# Editing a minibinder against a STAS domain-containing protein

Target, a STAS domain-containing protein: MTINLPDSPSAPTVDPHWTMSHGDSAFYEIKFTQGTTLNRFLLDEIGSQYCRQNENDRIRVIVHLSGLVDVCPDVAAHLSKAPESTRLALFGNSHVDQVLSGFLMADLSTTKIAKYVTRFDDAIAFLKE

Starting binder: MKKSDIRKILEKLVKLMDETEDKKEFRKELEDILDSSEDRDPEYKRMARRAIDLLIDLYDEYKKKKK

This is the structural model for those sequences.
Amino acid sequence: MTINLPDSPSAPTVDPHWTMSHGDSAFYEIKFTQGTTLNRFLLDEIGSQYCRQNENDRIRVIVHLSGLVDVCPDVAAHLSKAPESTRLALFGNSHVDQVLSGFLMADLSTTKIAKYVTRFDDAIAFLKE
Amino acid sequence: MKKSDIRKILEKLVKLMDETEDKKEFRKELEDILDSSEDRDPEYKRMARRAIDLLIDLYDEYKKKKK
Repeated sequence: MTINLPDSPSAPTVDPHWTMSHGDSAFYEIKFTQGTTLNRFLLDEIGSQYCRQNENDRIRVIVHLSGLVDVCPDVAAHLSKAPESTRLALFGNSHVDQVLSGFLMADLSTTKIAKYVTRFDDAIAFLKE
Repeated sequence: MKKSDIRKILEKLVKLMDETEDKKEFRKELEDILDSSEDRDPEYKRMARRAIDLLIDLYDEYKKKKK
């Protein structure tokens, strides 16, 4: 009985490790609390919340890397199971962020579901493909 | 913070680019660091190798801009 519930895709989601919000763009943005280690359980939490807030099954998000201090080895394998329509714009501004993005994309082609970007316009372009 | 603060480790490795003269020396330093670390997890070893490859790919670009 959720047919009458107002859905607010722009409403922020609050969790001690991450937030998901709708900025000025058409796409959700994920930001991590400073000092966060990314693992498959956190990915499942984010994915579940995304699905609850979106009727569309297509995942198109901007992921800000700056809060992450580590990426567990199981993350890349978990991401490789994502639907082919998935697009993750991995947003960063340093050589360290670029290397971290490489950990996330280790088990798949970098052009399939994820791309490292340093400019917001490039993130938007990738998500619109 | 315990067993992995990969961001801090990577920050130190990027700074090592400033301290080396060329890519060959930088790779040797990275390989020595990896060989001296206590191996724990094959997955972490695979990630460390990937990090080395990514840093080597960045080396020329990093040195060009720093000059």

All structures and binding effects here were computed, and would need experiments to confirm them.

Trial 1. R7K replaced a binder arginine that hydrogen-bonded to the target backbone at Leu65, Leu68 and Val69, lay against Ser66 and Val96, and formed a salt bridge with Asp97. When introduced into this binder, it greatly impaired predicted binding. No reliable complex emerged. Lysine kept the charge but probably could not reproduce arginine's spread of hydrogen bonds.

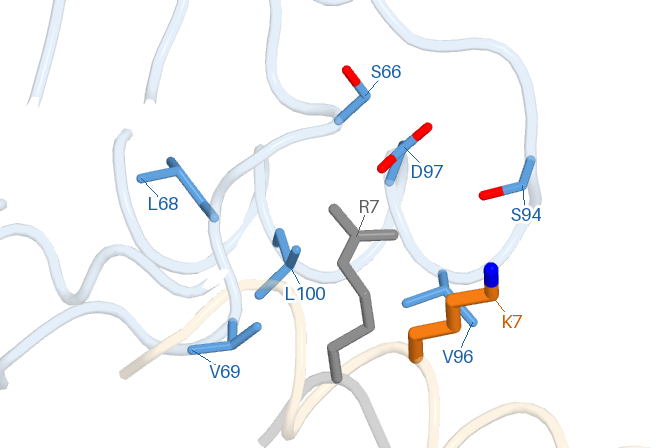
R7K laid onto the earlier pose, with the old side chain gray, the new one orange and target residues, including Leu68, Val69 and Asp97, blue. Each close-up shows one of several predicted models, with close polar atoms joined by dashes; only those that persist from model to model count as bonds in the text.

Trial 2. L58N changed a leucine in the binder's third helix that rested on target His95. The edit weakened predicted binding. Asn58 only grazed target Gln98, suggesting that a polar amide was a poor substitute for leucine's nonpolar cover over the histidine.

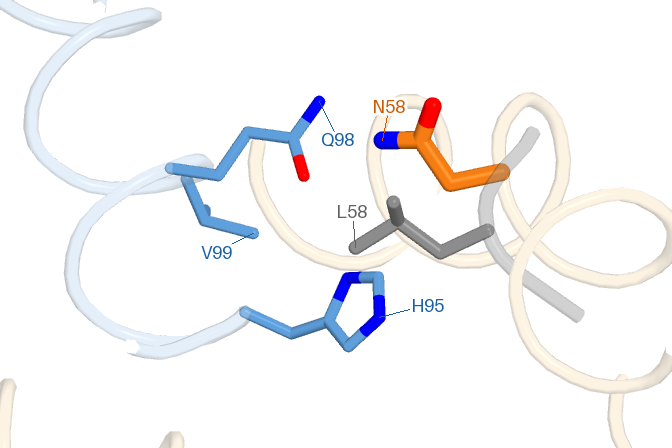
L58N beside target His95, Gln98 and Val99.

Trial 3. R50E reversed the charge of a third-helix arginine that hydrogen-bonded to the backbone of target Gly102 and touched Ala106. Versus the incumbent (the best design so far, still the starting one), it was predicted to bind far worse. Its placement was uncertain. Glutamate cannot donate a hydrogen bond to a backbone carbonyl, which may explain the loss.

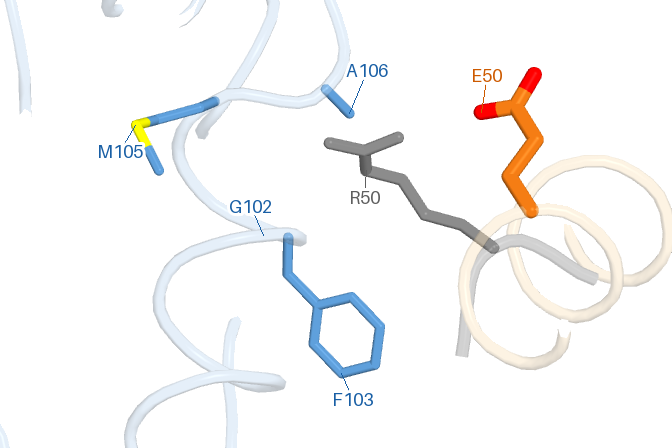
R50E overlaid on the earlier pose near target Gly102 and Ala106.

Trial 4. L58V put a smaller hydrophobic residue in place of the leucine against target His95. In this binder, it severely impaired modelled binding. No dependable pose was found. Valine and asparagine both fell short, so leucine's shape and nonpolar reach may matter together, though the contacts did not explain why valine fared worse.

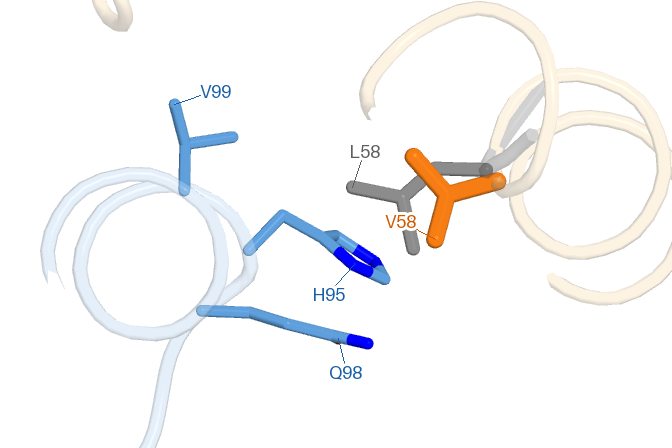
L58V overlaid on the earlier pose near target His95, Gln98 and Val99.

Trial 5. Y44F removed the hydroxyl from a third-helix tyrosine lying against target Pro73. The edit sharply weakened predicted binding. The variant could not be placed reliably, and since the hydroxyl had shown no hydrogen bond to the target, the cause remained unclear.

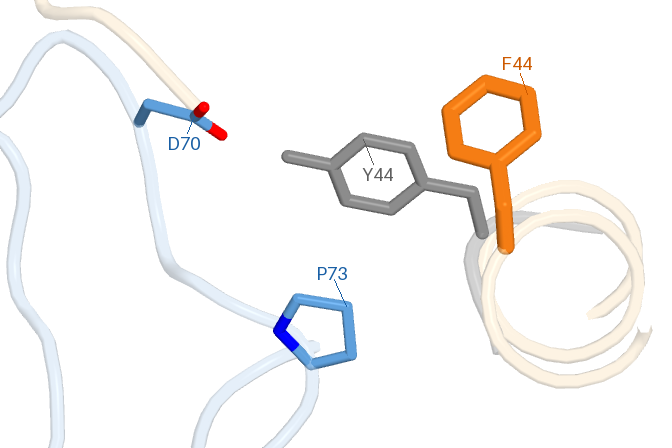
Y44F overlaid on the earlier pose near target Asp70 and Pro73.

Trial 6. E11R reversed the charge of a first-helix glutamate that only brushed target Val96. Versus the incumbent, it was expected to bind far worse. No clear binding mode emerged. Added positive charge one turn from binder Arg7 may have disturbed that residue's interactions.

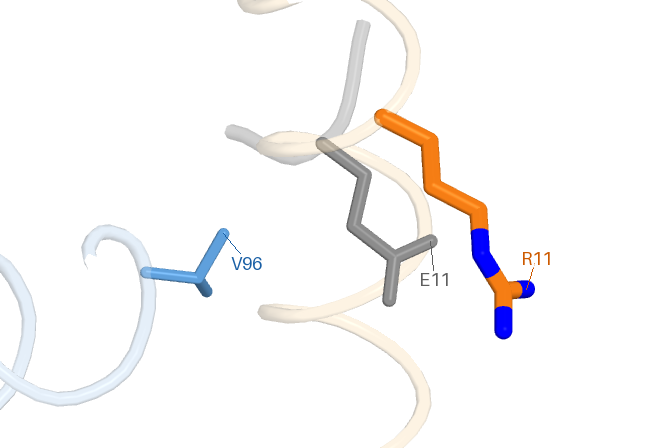
E11R overlaid on the earlier pose near target Val96.

Trial 7. L54M replaced a third-helix leucine that contacted target Val99 and Gly102. Introduced into this binder, it improved predicted binding and was carried forward. Met54 kept both contacts and added target Gln98, while binder Arg7 gained a hydrogen bond to the backbone of target Ser66. The longer, flexible side chain probably fitted more fully along the target helix.

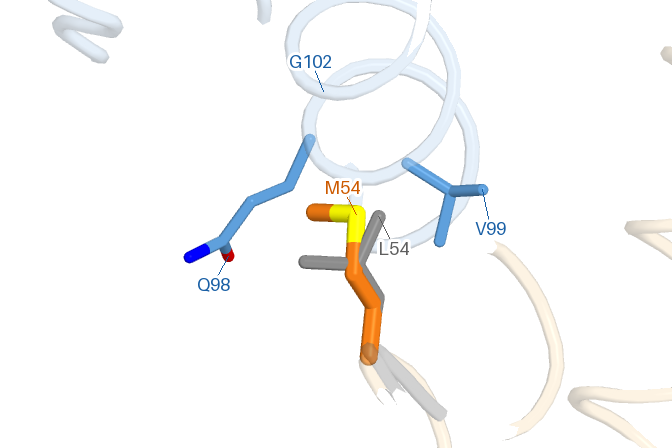
L54M beside target Gln98, Val99 and Gly102.

Trial 8. E43Q neutralized a third-helix glutamate that sat against target Pro73. The edit greatly weakened computed binding. It left no trustworthy pose. The two residues are similar in size, which pointed to charge, although Glu43 had shown no salt bridge with the target.

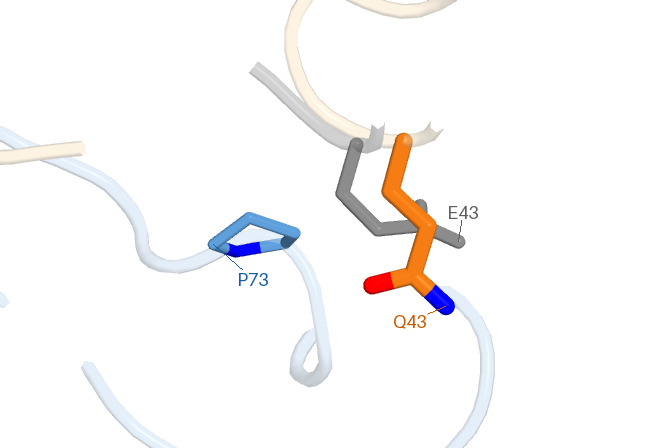
E43Q overlaid on the earlier pose near target Pro73.

Trial 9. R7K was tried with Met54 present, where Arg7 paired with target Asp97 and its backbone partners now included Ser66. Versus the incumbent, it was predicted to bind far worse. Again no reliable complex emerged, suggesting that better packing elsewhere could not make up for the guanidinium group.

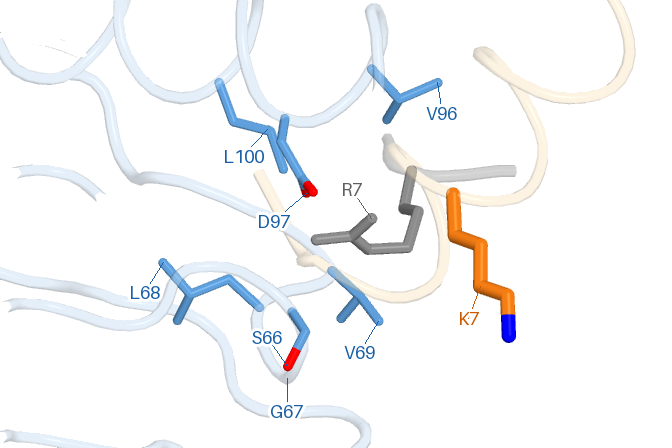
R7K overlaid on the earlier pose near target Ser66, Leu68, Val69 and Asp97.

Trial 10. Y62E replaced a third-helix tyrosine that leaned on target His95. In this binder, it improved modelled binding and joined the incumbent. Glu62 stayed against His95 and also hydrogen-bonded to it, so the carboxylate likely offered the histidine a polar partner that the tyrosine had not.

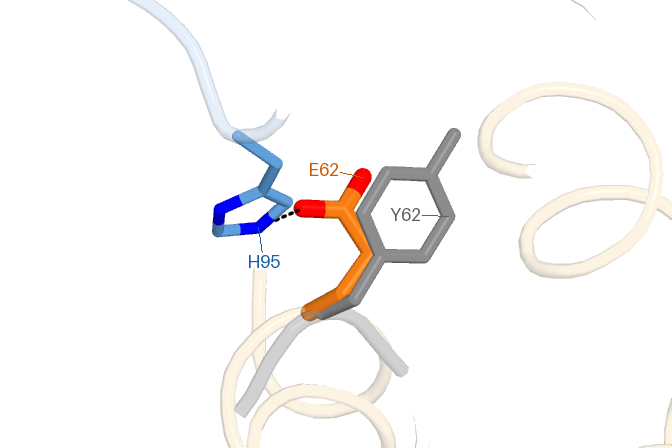
Y62E beside target His95.

Trial 11. E62L exchanged that glutamate, hydrogen-bonded to target His95, for leucine. The edit markedly weakened predicted binding. Leu62 still touched His95 but could not hydrogen-bond to it, the likely cause. Elsewhere, binder Arg7 lost its bond to target Ser66, and binder Met54 lost contact with target Gln98.

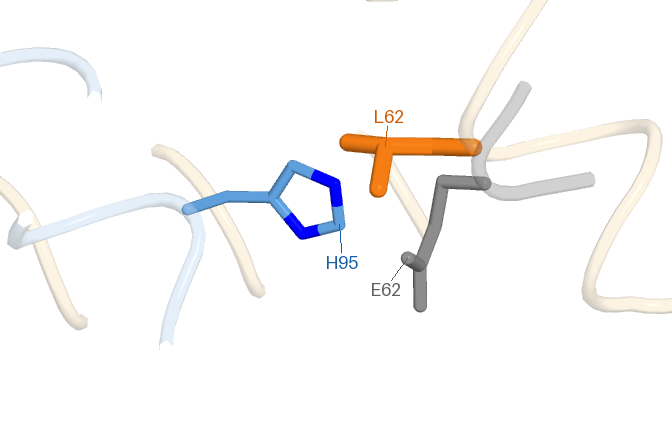
E62L beside target His95.

Trial 12. D5T changed an aspartate in the loop before the binder's first helix, where it touched target Val69. Versus the incumbent, it was predicted to bind better, and it was kept. Thr5 contacted both Val69 and Asp70, binder Ile6 gained a backbone hydrogen bond to Asp70, and binder Val14 met target Val96. Removing a negative charge beside Asp70 plausibly let the loop settle closer.

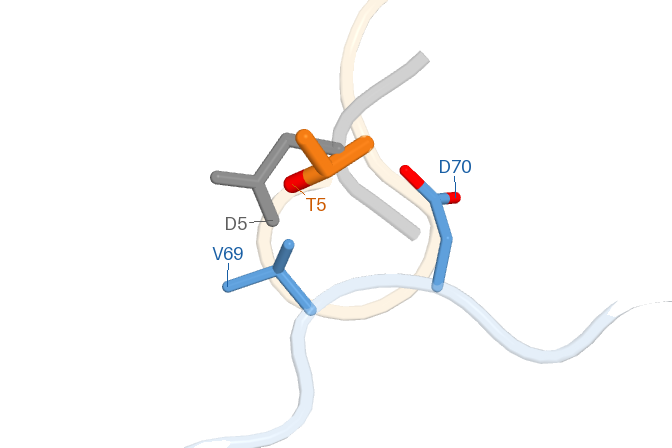
D5T beside target Val69 and Asp70.

Trial 13. I6L altered a first-helix isoleucine whose backbone bonded to target Val69 and Asp70 and which nestled against Asp70 and Phe103. Introduced into this binder, it greatly impaired computed binding. Leu6 added target Leu100 but lost the Asp70 hydrogen bond, while binder Thr5 and Arg50 lost packing against target Asp70 and Gly102, respectively. The different branching may have shifted how the binder sat.

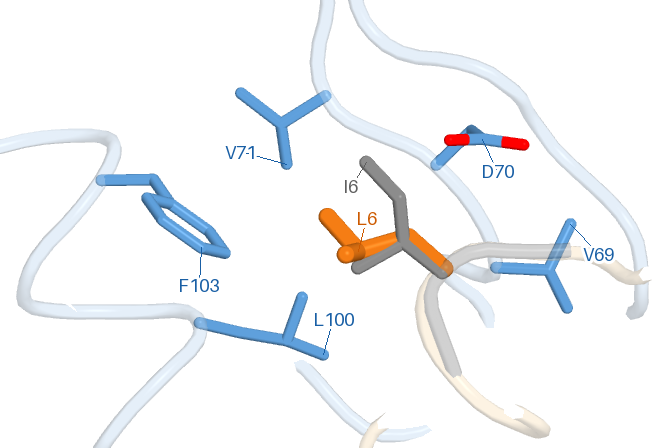
I6L beside target Val69, Asp70, Leu100 and Phe103.

Trial 14. K28R changed a second-helix lysine with no lasting target contact. The edit had essentially no effect on predicted binding and was not kept. Arg28 likewise stayed clear of the target, presumably too distant to matter.

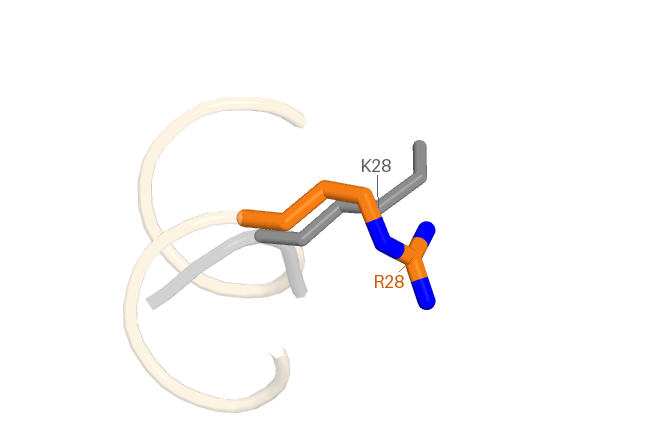
K28R, with no target residue near enough to show.

Trial 15. E61A trimmed a third-helix glutamate that did not consistently touch the target. Versus the incumbent, it was expected to bind about equally well and was set aside. Ala61 made no stable contact either, suggesting a dispensable side chain, although binder Leu58 lost its contact with target Gln98.

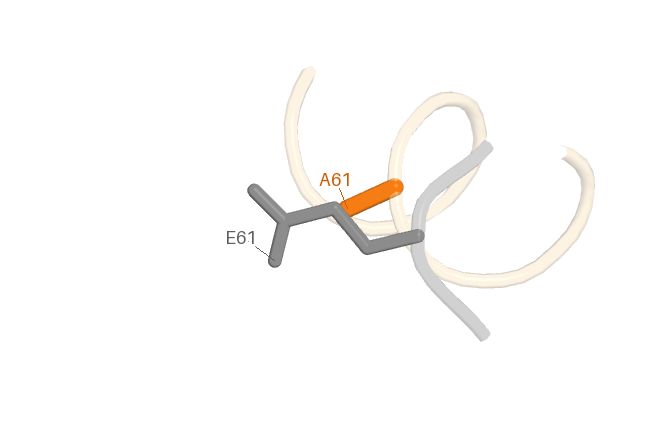
E61A, with no target residue near enough to show.

Trial 16. E11M put an uncharged residue in place of the glutamate that grazed target Val96. In this binder, it left modelled binding about the same and was not adopted. Met11 touched Val96 just as lightly. The earlier E11R loss therefore probably reflected the arrival of arginine more than the removal of glutamate.

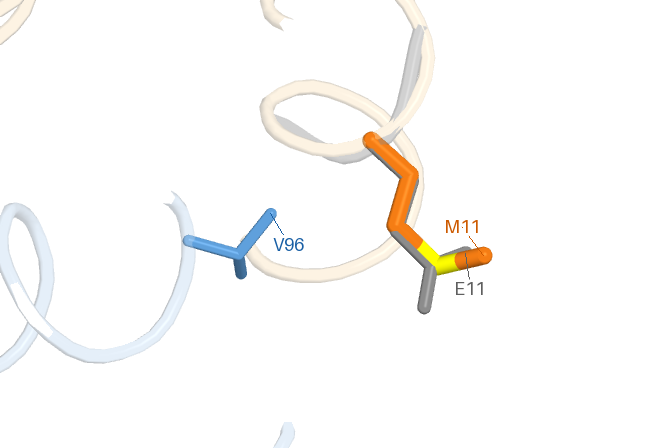
E11M beside target Val96.

Trial 17. M54V shortened the methionine spanning target Gln98, Val99 and Gly102. The edit weakened predicted binding. Val54 reached only Val99, and binder Arg50 lost both its hydrogen bond and its packing with Gly102. Since methionine had also outdone leucine, reach seemed to be what this position rewarded.

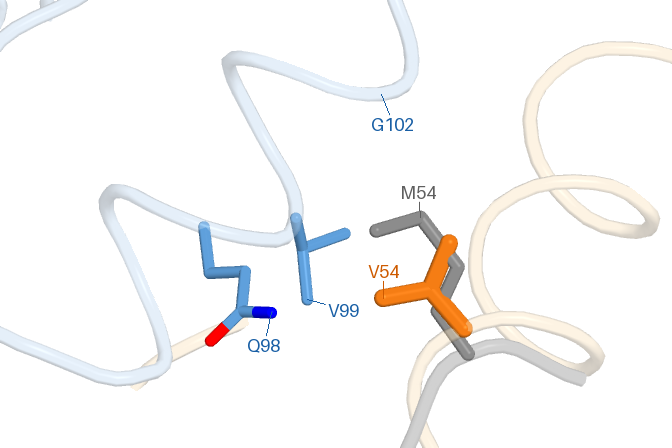
M54V beside target Gln98, Val99 and Gly102.

Trial 18. E43D shortened the glutamate against target Pro73 while keeping its charge. Versus the incumbent, it was predicted to bind about equally well and was not retained. Asp43 still contacted Pro73. Together with E43Q, this suggested that negative charge mattered more than length.

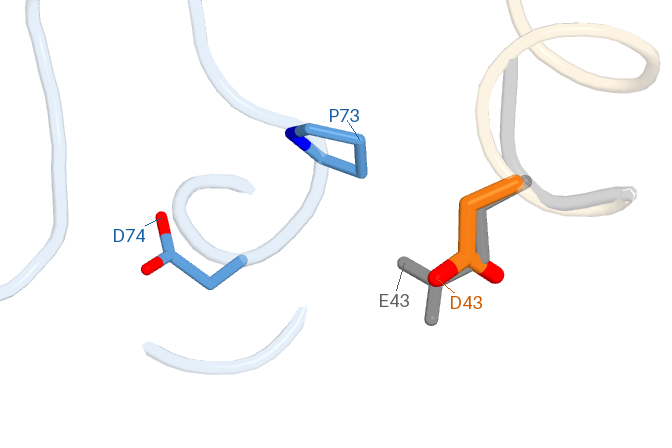
E43D beside target Pro73 and Asp74.

The best design carried D5T, L54M and Y62E, and was predicted to bind far better than the starting binder, with a confidently modelled interface.

Final binder: MKKSTIRKILEKLVKLMDETEDKKEFRKELEDILDSSEDRDPEYKRMARRAIDMLIDLYDEEKKKKK

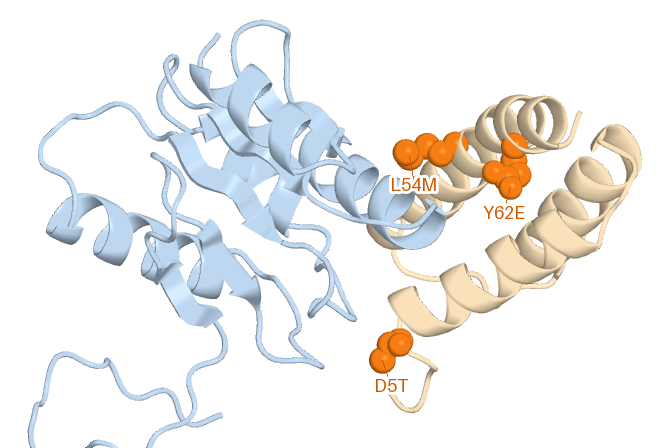
The whole final complex, with the target pale blue, the binder pale orange and the side chains from D5T, L54M and Y62E as orange spheres.

Along the target loop from Leu65 to Asp70, the predictions favored threonine over aspartate at binder position 5, isoleucine over leucine at 6, and arginine at 7 to engage both the loop backbone and target Asp97. Along the target helix, they favored arginine at binder position 50 for the Gly102 backbone, a long, flexible methionine at 54 across Gln98, Val99 and Gly102, and, at His95, leucine at 58 with a hydrogen-bonding glutamate at 62. Near target Pro73, they favored an acidic residue at binder position 43 and tyrosine at 44. Binder Leu10, Met47, Ala51 and Leu55 covered the target's hydrophobic Val99, Leu100 and Phe103, but were never varied.

The predictions argued against shortening binder positions 54 or 58, reversing the charge at 11 or 50, and placing leucine at 62. They also warned against assuming that a similar residue is a safe one, since R7K, I6L, E43Q and Y44F each carried a large predicted cost.